A largely helical surface on which charged side chains lie among hydrophobic ones poses a double problem: a binder has to cover the nonpolar patches without leaving a buried charge unpaired. The target here, a DUF465 domain-containing protein from Alphaproteobacteria, presented such a surface to a nanobody (VHH). All structures and binding outcomes below were computed, and none was measured.

Target sequence: MDIPHELRDEFPQEISLIERMIRTNYEFRRLAERYDEVNRNIYRIESGEEPTTDEVLARFKKWRLKLKDEIAAILTKLENRM

Starting nanobody: QVQLVETGGGLVQAGGSLRLSCAASGNISSIDDMGWFRQAPGKQRELVAAIFIADITDYADSVKGRFTISRDNTKGSVYLQMNSLKPEDTAVYYCAALPSMSIYYTADYWGRGTQVTVSS

Numbering is sequential along each chain and follows no antibody scheme. In the starting model, the binder's CDR1 aspartates paired with target Arg30 and Arg34, CDR2 lay over target Leu31, Trp63 and Leu67, and CDR3 reached toward target Ile45, Glu50 and Phe60. Each round made substitutions in the parent sequence, the best design up to that point, and was compared with it.

## Round 1: positions 29 and 104

Ser29→Arg/Tyr104→Arg was worth a look, because it improved predicted binding. In CDR3, Tyr104 had rested against target Glu50, and arginine turned that contact into a salt bridge. In CDR1, Ser29 had only grazed target Tyr26, whereas Arg29 made a backbone hydrogen bond to it. Elsewhere, binder Asp33 gained a salt bridge to target Arg30, and binder Phe52 came off target Trp63. Pairing the glutamate plausibly helped, though neither substitution was tested alone. Both entered the parent sequence.

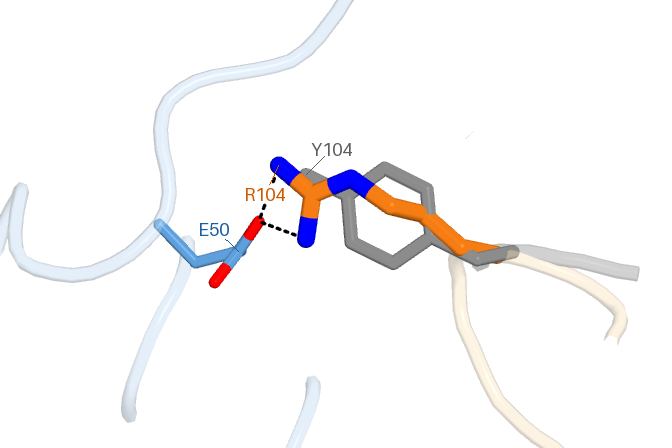
Tyr104→Arg beside target Glu50, with the old side chain gray, the new one orange and target residues blue. Throughout, dashed lines are the polar contacts of just the one model drawn; only those that persist from model to model count as bonds in the text.

## Round 2: position 54

Binding-wise, the Ala54→Thr variant was predicted to be severely impaired. Ala54, in CDR2, had lightly touched target Leu31. With threonine the binder could not be placed reliably, so there were no new contacts to read. The position may have little room for a larger side chain. Alanine stayed.

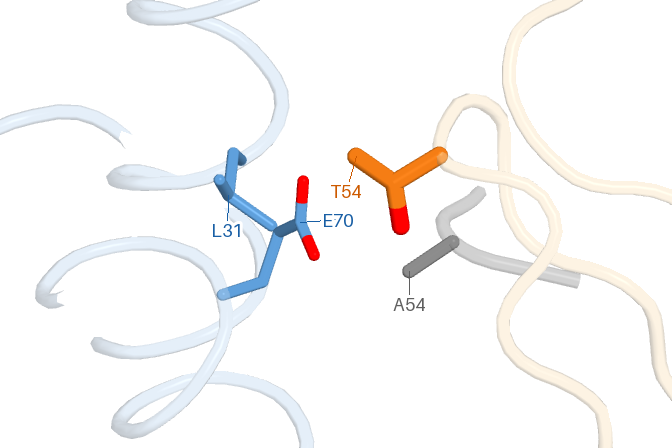
Ala54→Thr with target Leu31 and Glu70.

## Round 3: position 53

The binder was altered by Ile53→Glu. Its modelled grip on the target was thereby greatly loosened. Ile53 of CDR2 had nestled against target Arg30, Leu31 and Arg34, and the variant gave no trustworthy complex. Nearby arginines might seem to invite an acid, but their stems are nonpolar, and with the leucine they probably form a hydrophobic seat where a carboxylate is costly to bury. Isoleucine was kept.

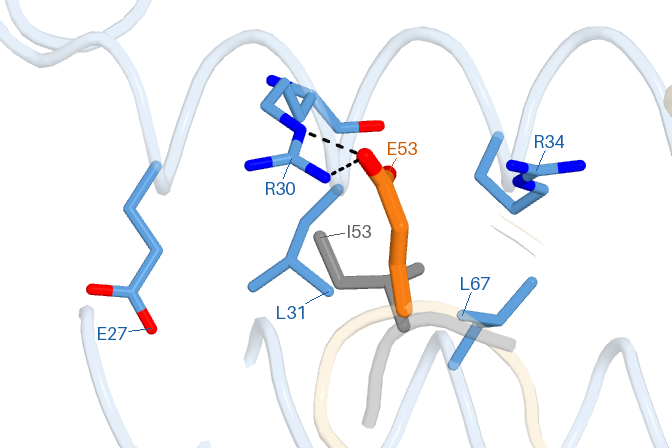
Ile53→Glu among target Glu27, Arg30, Leu31, Arg34 and Leu67.

## Round 4: position 53

Change: Ile53→Trp. Predicted effect on the binder's hold: far looser. Tryptophan kept the position hydrophobic, yet the binding mode again became uncertain. Its indole was probably too bulky for the space that isoleucine filled between target Arg30, Leu31 and Arg34. The substitution was dropped.

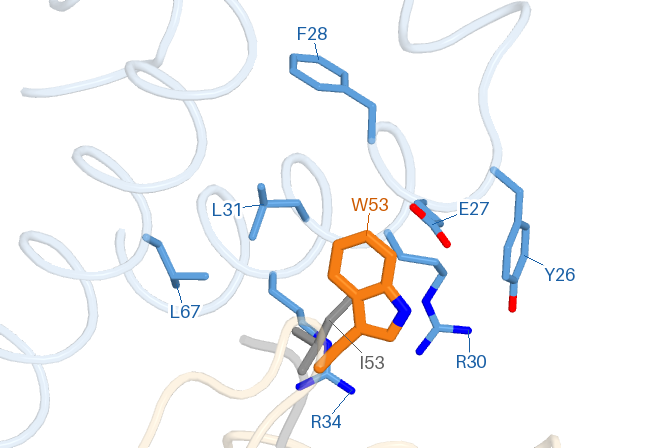
Ile53→Trp with target Tyr26, Glu27, Phe28, Arg30, Leu31, Arg34 and Leu67.

## Round 5: positions 32 and 58

With Asp32→Asn/Asp58→Leu, the computed hold on the target loosened sharply. Asp32 in CDR1 had hydrogen-bonded to target Tyr26 and paired with Arg30. Asp58 in CDR2 had lain against target Arg59 and Trp63, forming a salt bridge with the arginine. Removing both charges at once may have been too much, but without a dependable model of the complex the loss could not be traced. Neither substitution was retained.

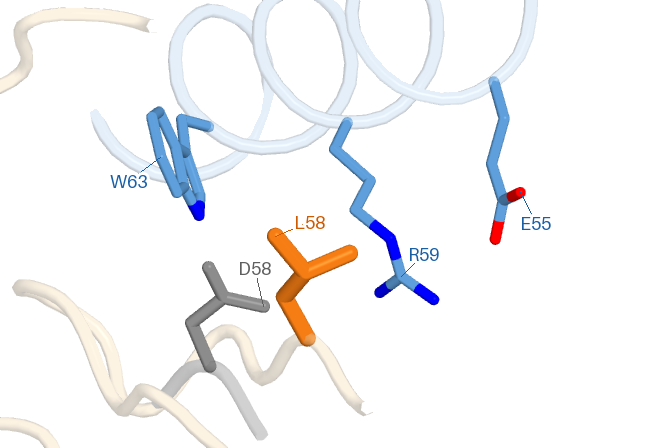
Asp58→Leu near target Glu55, Arg59 and Trp63.

## Round 6: positions 56 and 58

Ile56→Leu/Asp58→Gly merited a look, because it greatly impaired predicted binding. Leu56 in CDR2 covered target Trp63, Lys66 and Leu67, as isoleucine had. Gly58, lacking a side chain, gave up target Arg59 and only brushed Trp63. Binder Phe52 regained target Trp63, while binder Asp33 lost its bridge to target Arg30. The emptied position 58 was the likelier cause, although it was not isolated. The parent sequence stood.

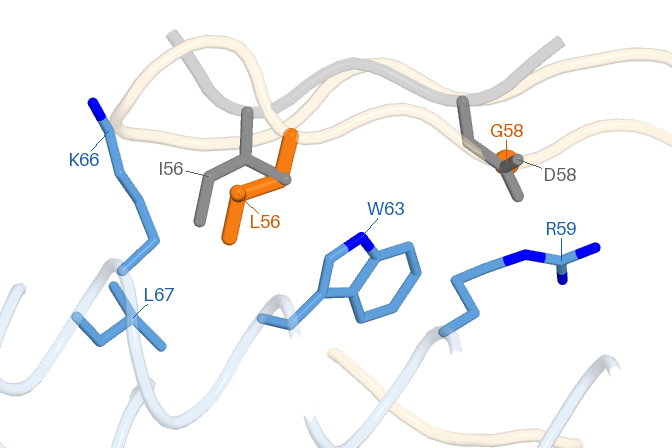
Ile56→Leu/Asp58→Gly against target Arg59, Trp63, Lys66 and Leu67.

## Round 7: positions 32 and 100

In binding terms, the Asp32→Val/Ser100→Arg variant was predicted to be essentially unchanged. Val32 traded the aspartate's polar bonds to target Tyr26 and Arg30 for simple packing against Arg30, and binder Asp33 also lost its bridge to that arginine. In CDR3, Arg100 skimmed target Arg34 and Glu37, just as serine had. Charge pairing with Arg30 thus appeared dispensable. The variant was not adopted.

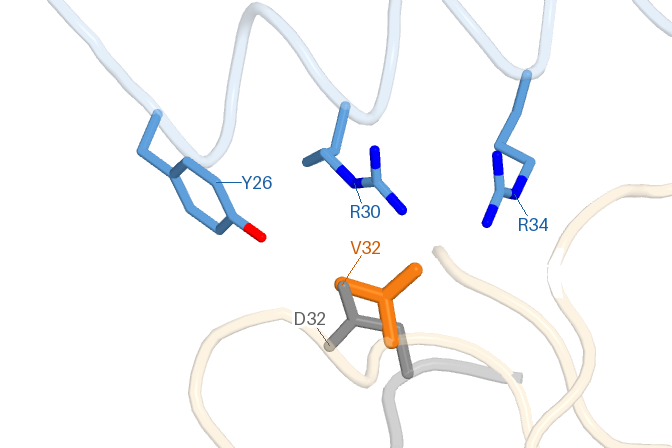
Asp32→Val beside target Tyr26, Arg30 and Arg34.

## Round 8: positions 32 and 99

The binder received Asp32→Thr/Pro99→Arg, and its predicted grip was thereby tightened. Thr32 gave up the aspartate's bonds and made only glancing contact with target Arg30 and Arg34. Arg99 in CDR3, like the proline, hardly reached target Arg34. Binder Phe52 returned to target Trp63, but the salt bridges from binder Asp33 to target Arg30 and from binder Arg104 to target Glu50 disappeared. These contacts did not explain the gain. Both substitutions joined the parent sequence.

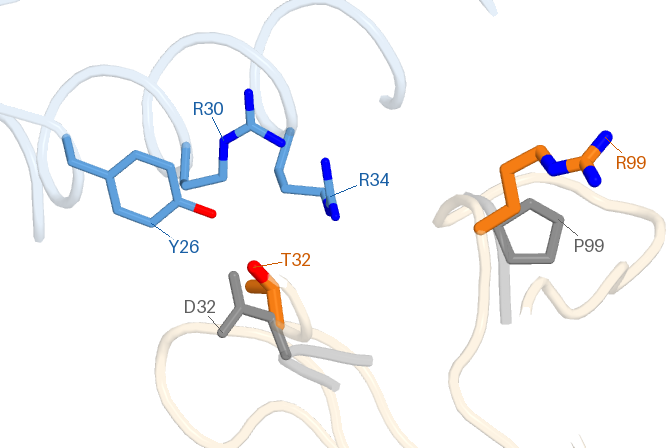
Asp32→Thr/Pro99→Arg with target Tyr26, Arg30 and Arg34.

## Round 9: position 102

Change: Ser102→Arg. Expected effect on the hold: neither tighter nor looser. Both side chains at this CDR3 position made only marginal contact with target Asn41 and Phe60. The added length and charge apparently found no partner, and serine remained.

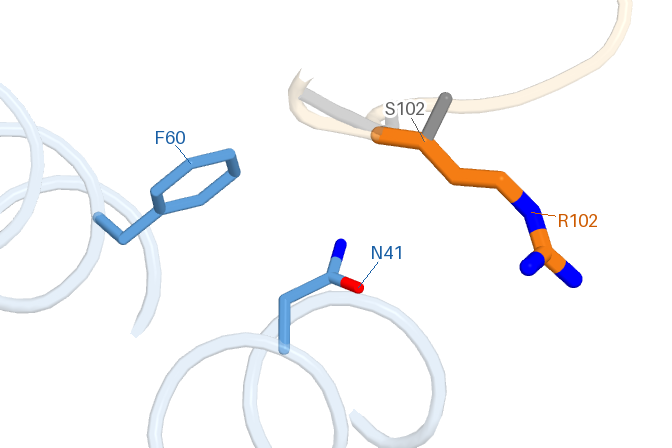
Ser102→Arg near target Asn41 and Phe60.

## Round 10: positions 56 and 58

With Ile56→Met/Asp58→Tyr, the modelled hold stayed about the same. Met56 preserved the contacts with target Trp63, Lys66 and Leu67. Tyr58 lost the salt bridge but still lay against target Arg59 and Trp63. An aromatic ring can stack on both guanidinium and indole groups, which may have made up for the missing charge in a way that leucine and glycine could not. The pair was not carried forward.

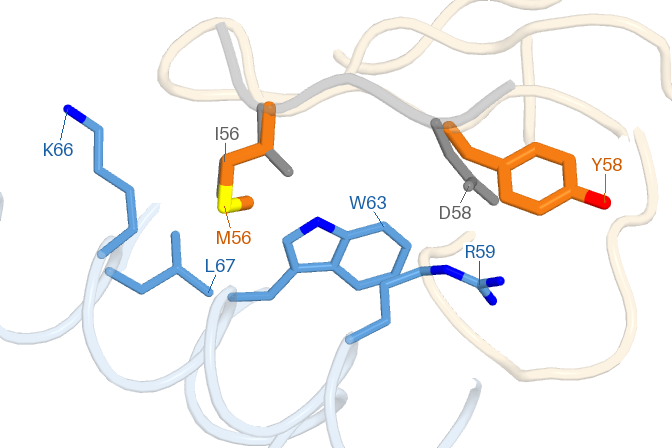
Ile56→Met/Asp58→Tyr against target Arg59, Trp63, Lys66 and Leu67.

## Round 11: position 54

Ala54→Phe deserved attention, because it strongly impaired computed binding. In this parent sequence, alanine sat against target Lys66 and Glu70, whereas phenylalanine contacted Leu31 and Glu70. Its neighbor Ile53 shifted off target Arg30 and onto Leu67, and binder Thr32 gained packing with target Arg30 and a hydrogen bond to Arg34. Despite the new contacts, the ring seemed to have pushed CDR2 out of place. Together with the threonine result, this suggested a tight size limit, and alanine was kept.

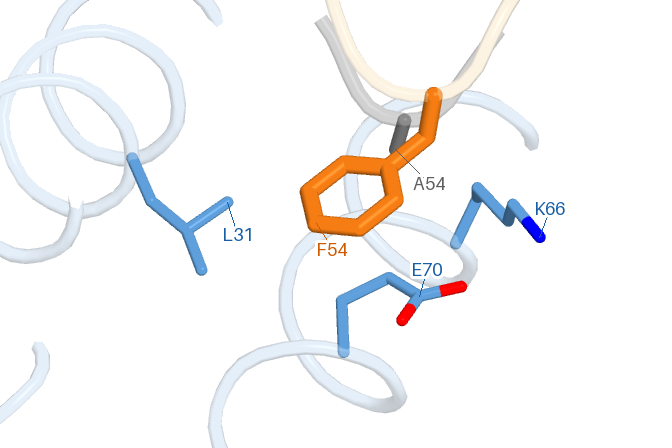
Ala54→Phe among target Leu31, Lys66 and Glu70.

## Round 12: position 103

Binding-wise, the Ile103→Leu variant was predicted to be about equal to the parent sequence. Either isomer at this CDR3 position packed against target Ile45, Glu50 and Phe60. The patch seemed to accept aliphatic bulk regardless of where the chain branched. Isoleucine stayed.

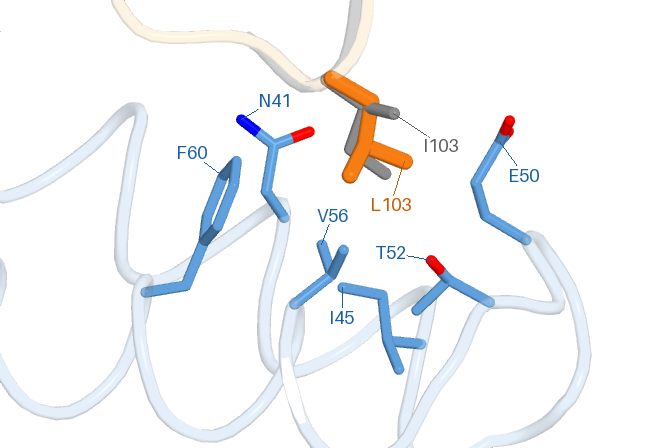
Ile103→Leu with target Asn41, Ile45, Glu50, Thr52, Val56 and Phe60.

## Round 13: positions 56 and 105

The binder was altered by Ile56→Met/Tyr105→Asp. Its expected grip was thereby much weakened. Met56 again maintained the contacts with target Trp63, Lys66 and Leu67. Tyr105 in CDR3 had just reached target Trp63, while aspartate made no lasting contact. Since Met56 had been tolerated alongside Tyr58, suspicion fell on Asp105. The tyrosine may have supported the loop's shape, as its slight contact hardly accounted for such a loss. Both substitutions were discarded.

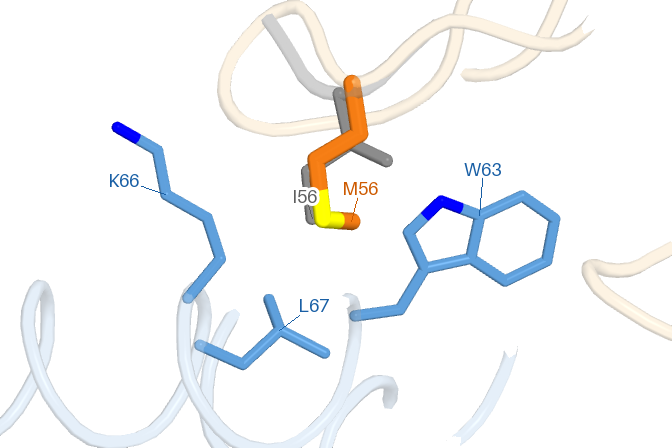
Ile56→Met against target Trp63, Lys66 and Leu67.

## Round 14: positions 32 and 53

Change: Thr32→Asp/Ile53→Asp. Predicted effect on the hold: much looser. Thr32 had been at the fringe of target Arg30 and Arg34, with Ile53 seated against those arginines and Leu31. The variant yielded no reliable placement. Aspartate at 32 had been compatible with earlier complexes, so the acid at 53 was the more probable cause, echoing the glutamate result. The parent sequence was retained.

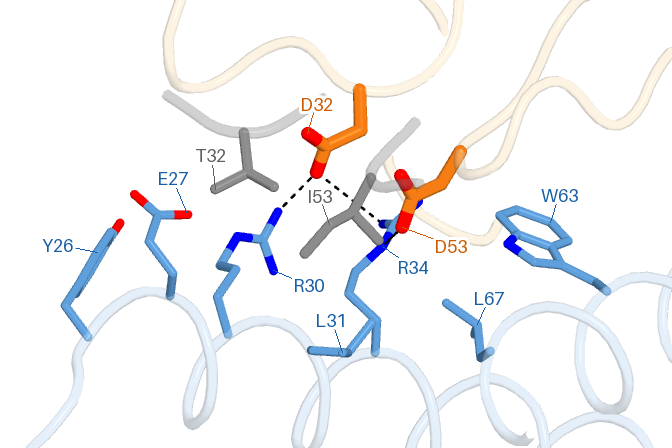
Thr32→Asp/Ile53→Asp with target Tyr26, Glu27, Arg30, Leu31, Arg34, Trp63 and Leu67.

## Round 15: position 100

With Ser100→Gly, the predicted hold tightened. The position itself did little: serine had grazed target Glu37, and glycine grazed Glu37 and Arg34. Farther along CDR3, however, Ile103 added contact with target Asn41, and Arg104 recovered its salt bridge to target Glu50. Glycine permits backbone angles that serine and arginine disfavor, which may have let the loop settle more closely. Gly100 entered the parent sequence.

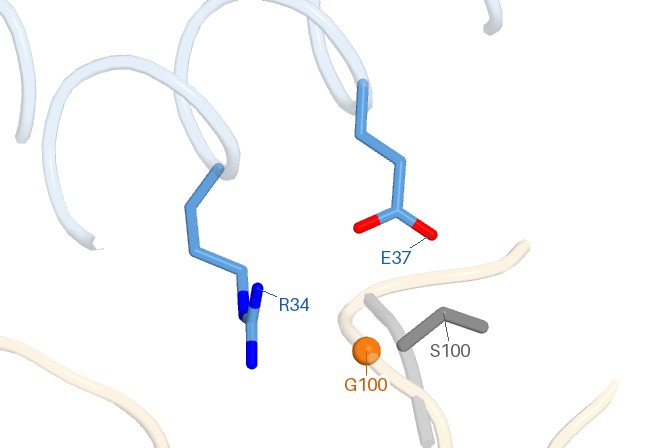
Ser100→Gly beside target Arg34 and Glu37.

## Round 16: positions 100 and 104

Gly100→Ser/Arg104→Asn was worth examining, because it impaired modelled binding. Serine made a hydrogen bond to target Glu37, which glycine had barely reached. Asn104, shorter and neutral, lost the bridge to target Glu50 and found no stable replacement, and binder Ile103 slipped off target Asn41 and Ile45. Because the pair also undid the previous round's substitution, the cost of losing the arginine could not be separated out. Gly100 and Arg104 stayed.

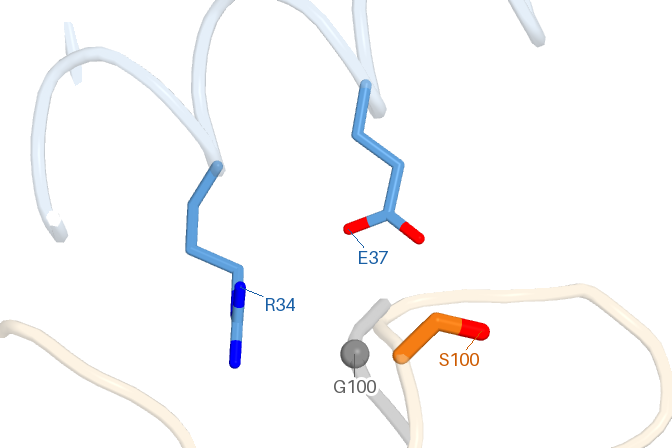
Gly100→Ser beside target Arg34 and Glu37.

## Round 17: position 53

As for binding, the Ile53→Val variant was predicted to be much the same. Valine, one methylene smaller, still met target Arg30, Leu31 and Arg34. Unlike the acids and tryptophan, it kept the compact, branched, nonpolar character that this seat appeared to need. With no gain, isoleucine remained.

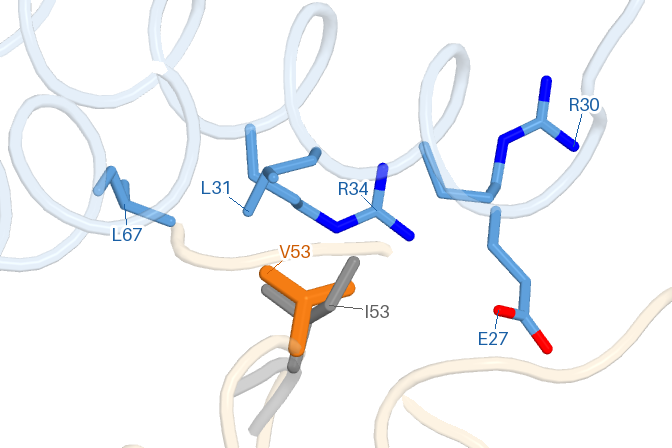
Ile53→Val among target Glu27, Arg30, Leu31, Arg34 and Leu67.

## Round 18: position 103

The binder was altered by Ile103→Leu, this time with Gly100 present. Its computed grip was kept about as it was. Leucine reproduced the packing against target Asn41, Ile45, Glu50 and Phe60, and binder Ser102 gained a backbone hydrogen bond to target Glu37 without evident benefit. The isomers again seemed interchangeable, and the parent sequence was left unchanged.

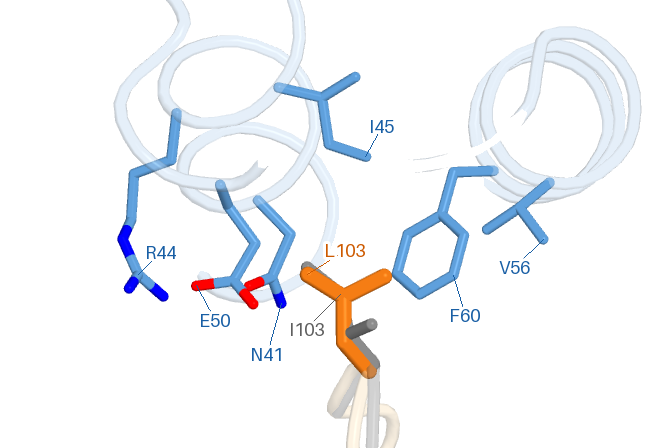
Ile103→Leu with target Asn41, Arg44, Ile45, Glu50, Val56 and Phe60.

## The resulting design

The best design was the one from round 15, carrying Ser29→Arg/Asp32→Thr/Pro99→Arg/Ser100→Gly/Tyr104→Arg. It was predicted to bind far better than the starting nanobody, and its interface was modelled with confidence.

Final sequence: QVQLVETGGGLVQAGGSLRLSCAASGNIRSITDMGWFRQAPGKQRELVAAIFIADITDYADSVKGRFTISRDNTKGSVYLQMNSLKPEDTAVYYCAALRGMSIRYTADYWGRGTQVTVSS

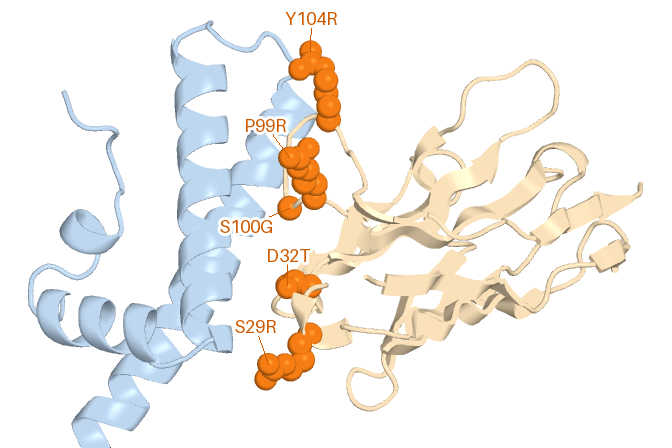
The final complex, with the target pale blue, the binder pale orange and side chains that differ from the start as orange spheres.

## What the target wants from a binder

The predictions favored a closely fitted hydrophobic center. In CDR2, that meant isoleucine or valine at 53 against target Arg30, Leu31 and Arg34, a small alanine at 54, and a nonpolar residue at 56 over target Trp63, Lys66 and Leu67. In CDR3, isoleucine or leucine at 103 suited the patch around target Ile45 and Phe60. Binder Phe52 and Met101 also covered target Trp63, with Met101 extending to Arg34, Val38 and Leu67, but neither was varied.

Around that center, the favored design paired binder Asp33 with target Arg34, binder Asp58 with target Arg59, and binder Arg104 with target Glu50. Tyrosine was a workable alternative at 58, at least alongside Met56. Glycine at 100 was the only substitution shown to improve predicted binding on its own, while Arg29, Thr32, Arg99 and Arg104 arrived in pairs.

The predictions argued against acids or a bulky ring at binder position 53 and against enlarging 54. Less certainly, because these changes had partners, they also disfavored glycine or leucine at 58 and aspartate in place of Tyr105.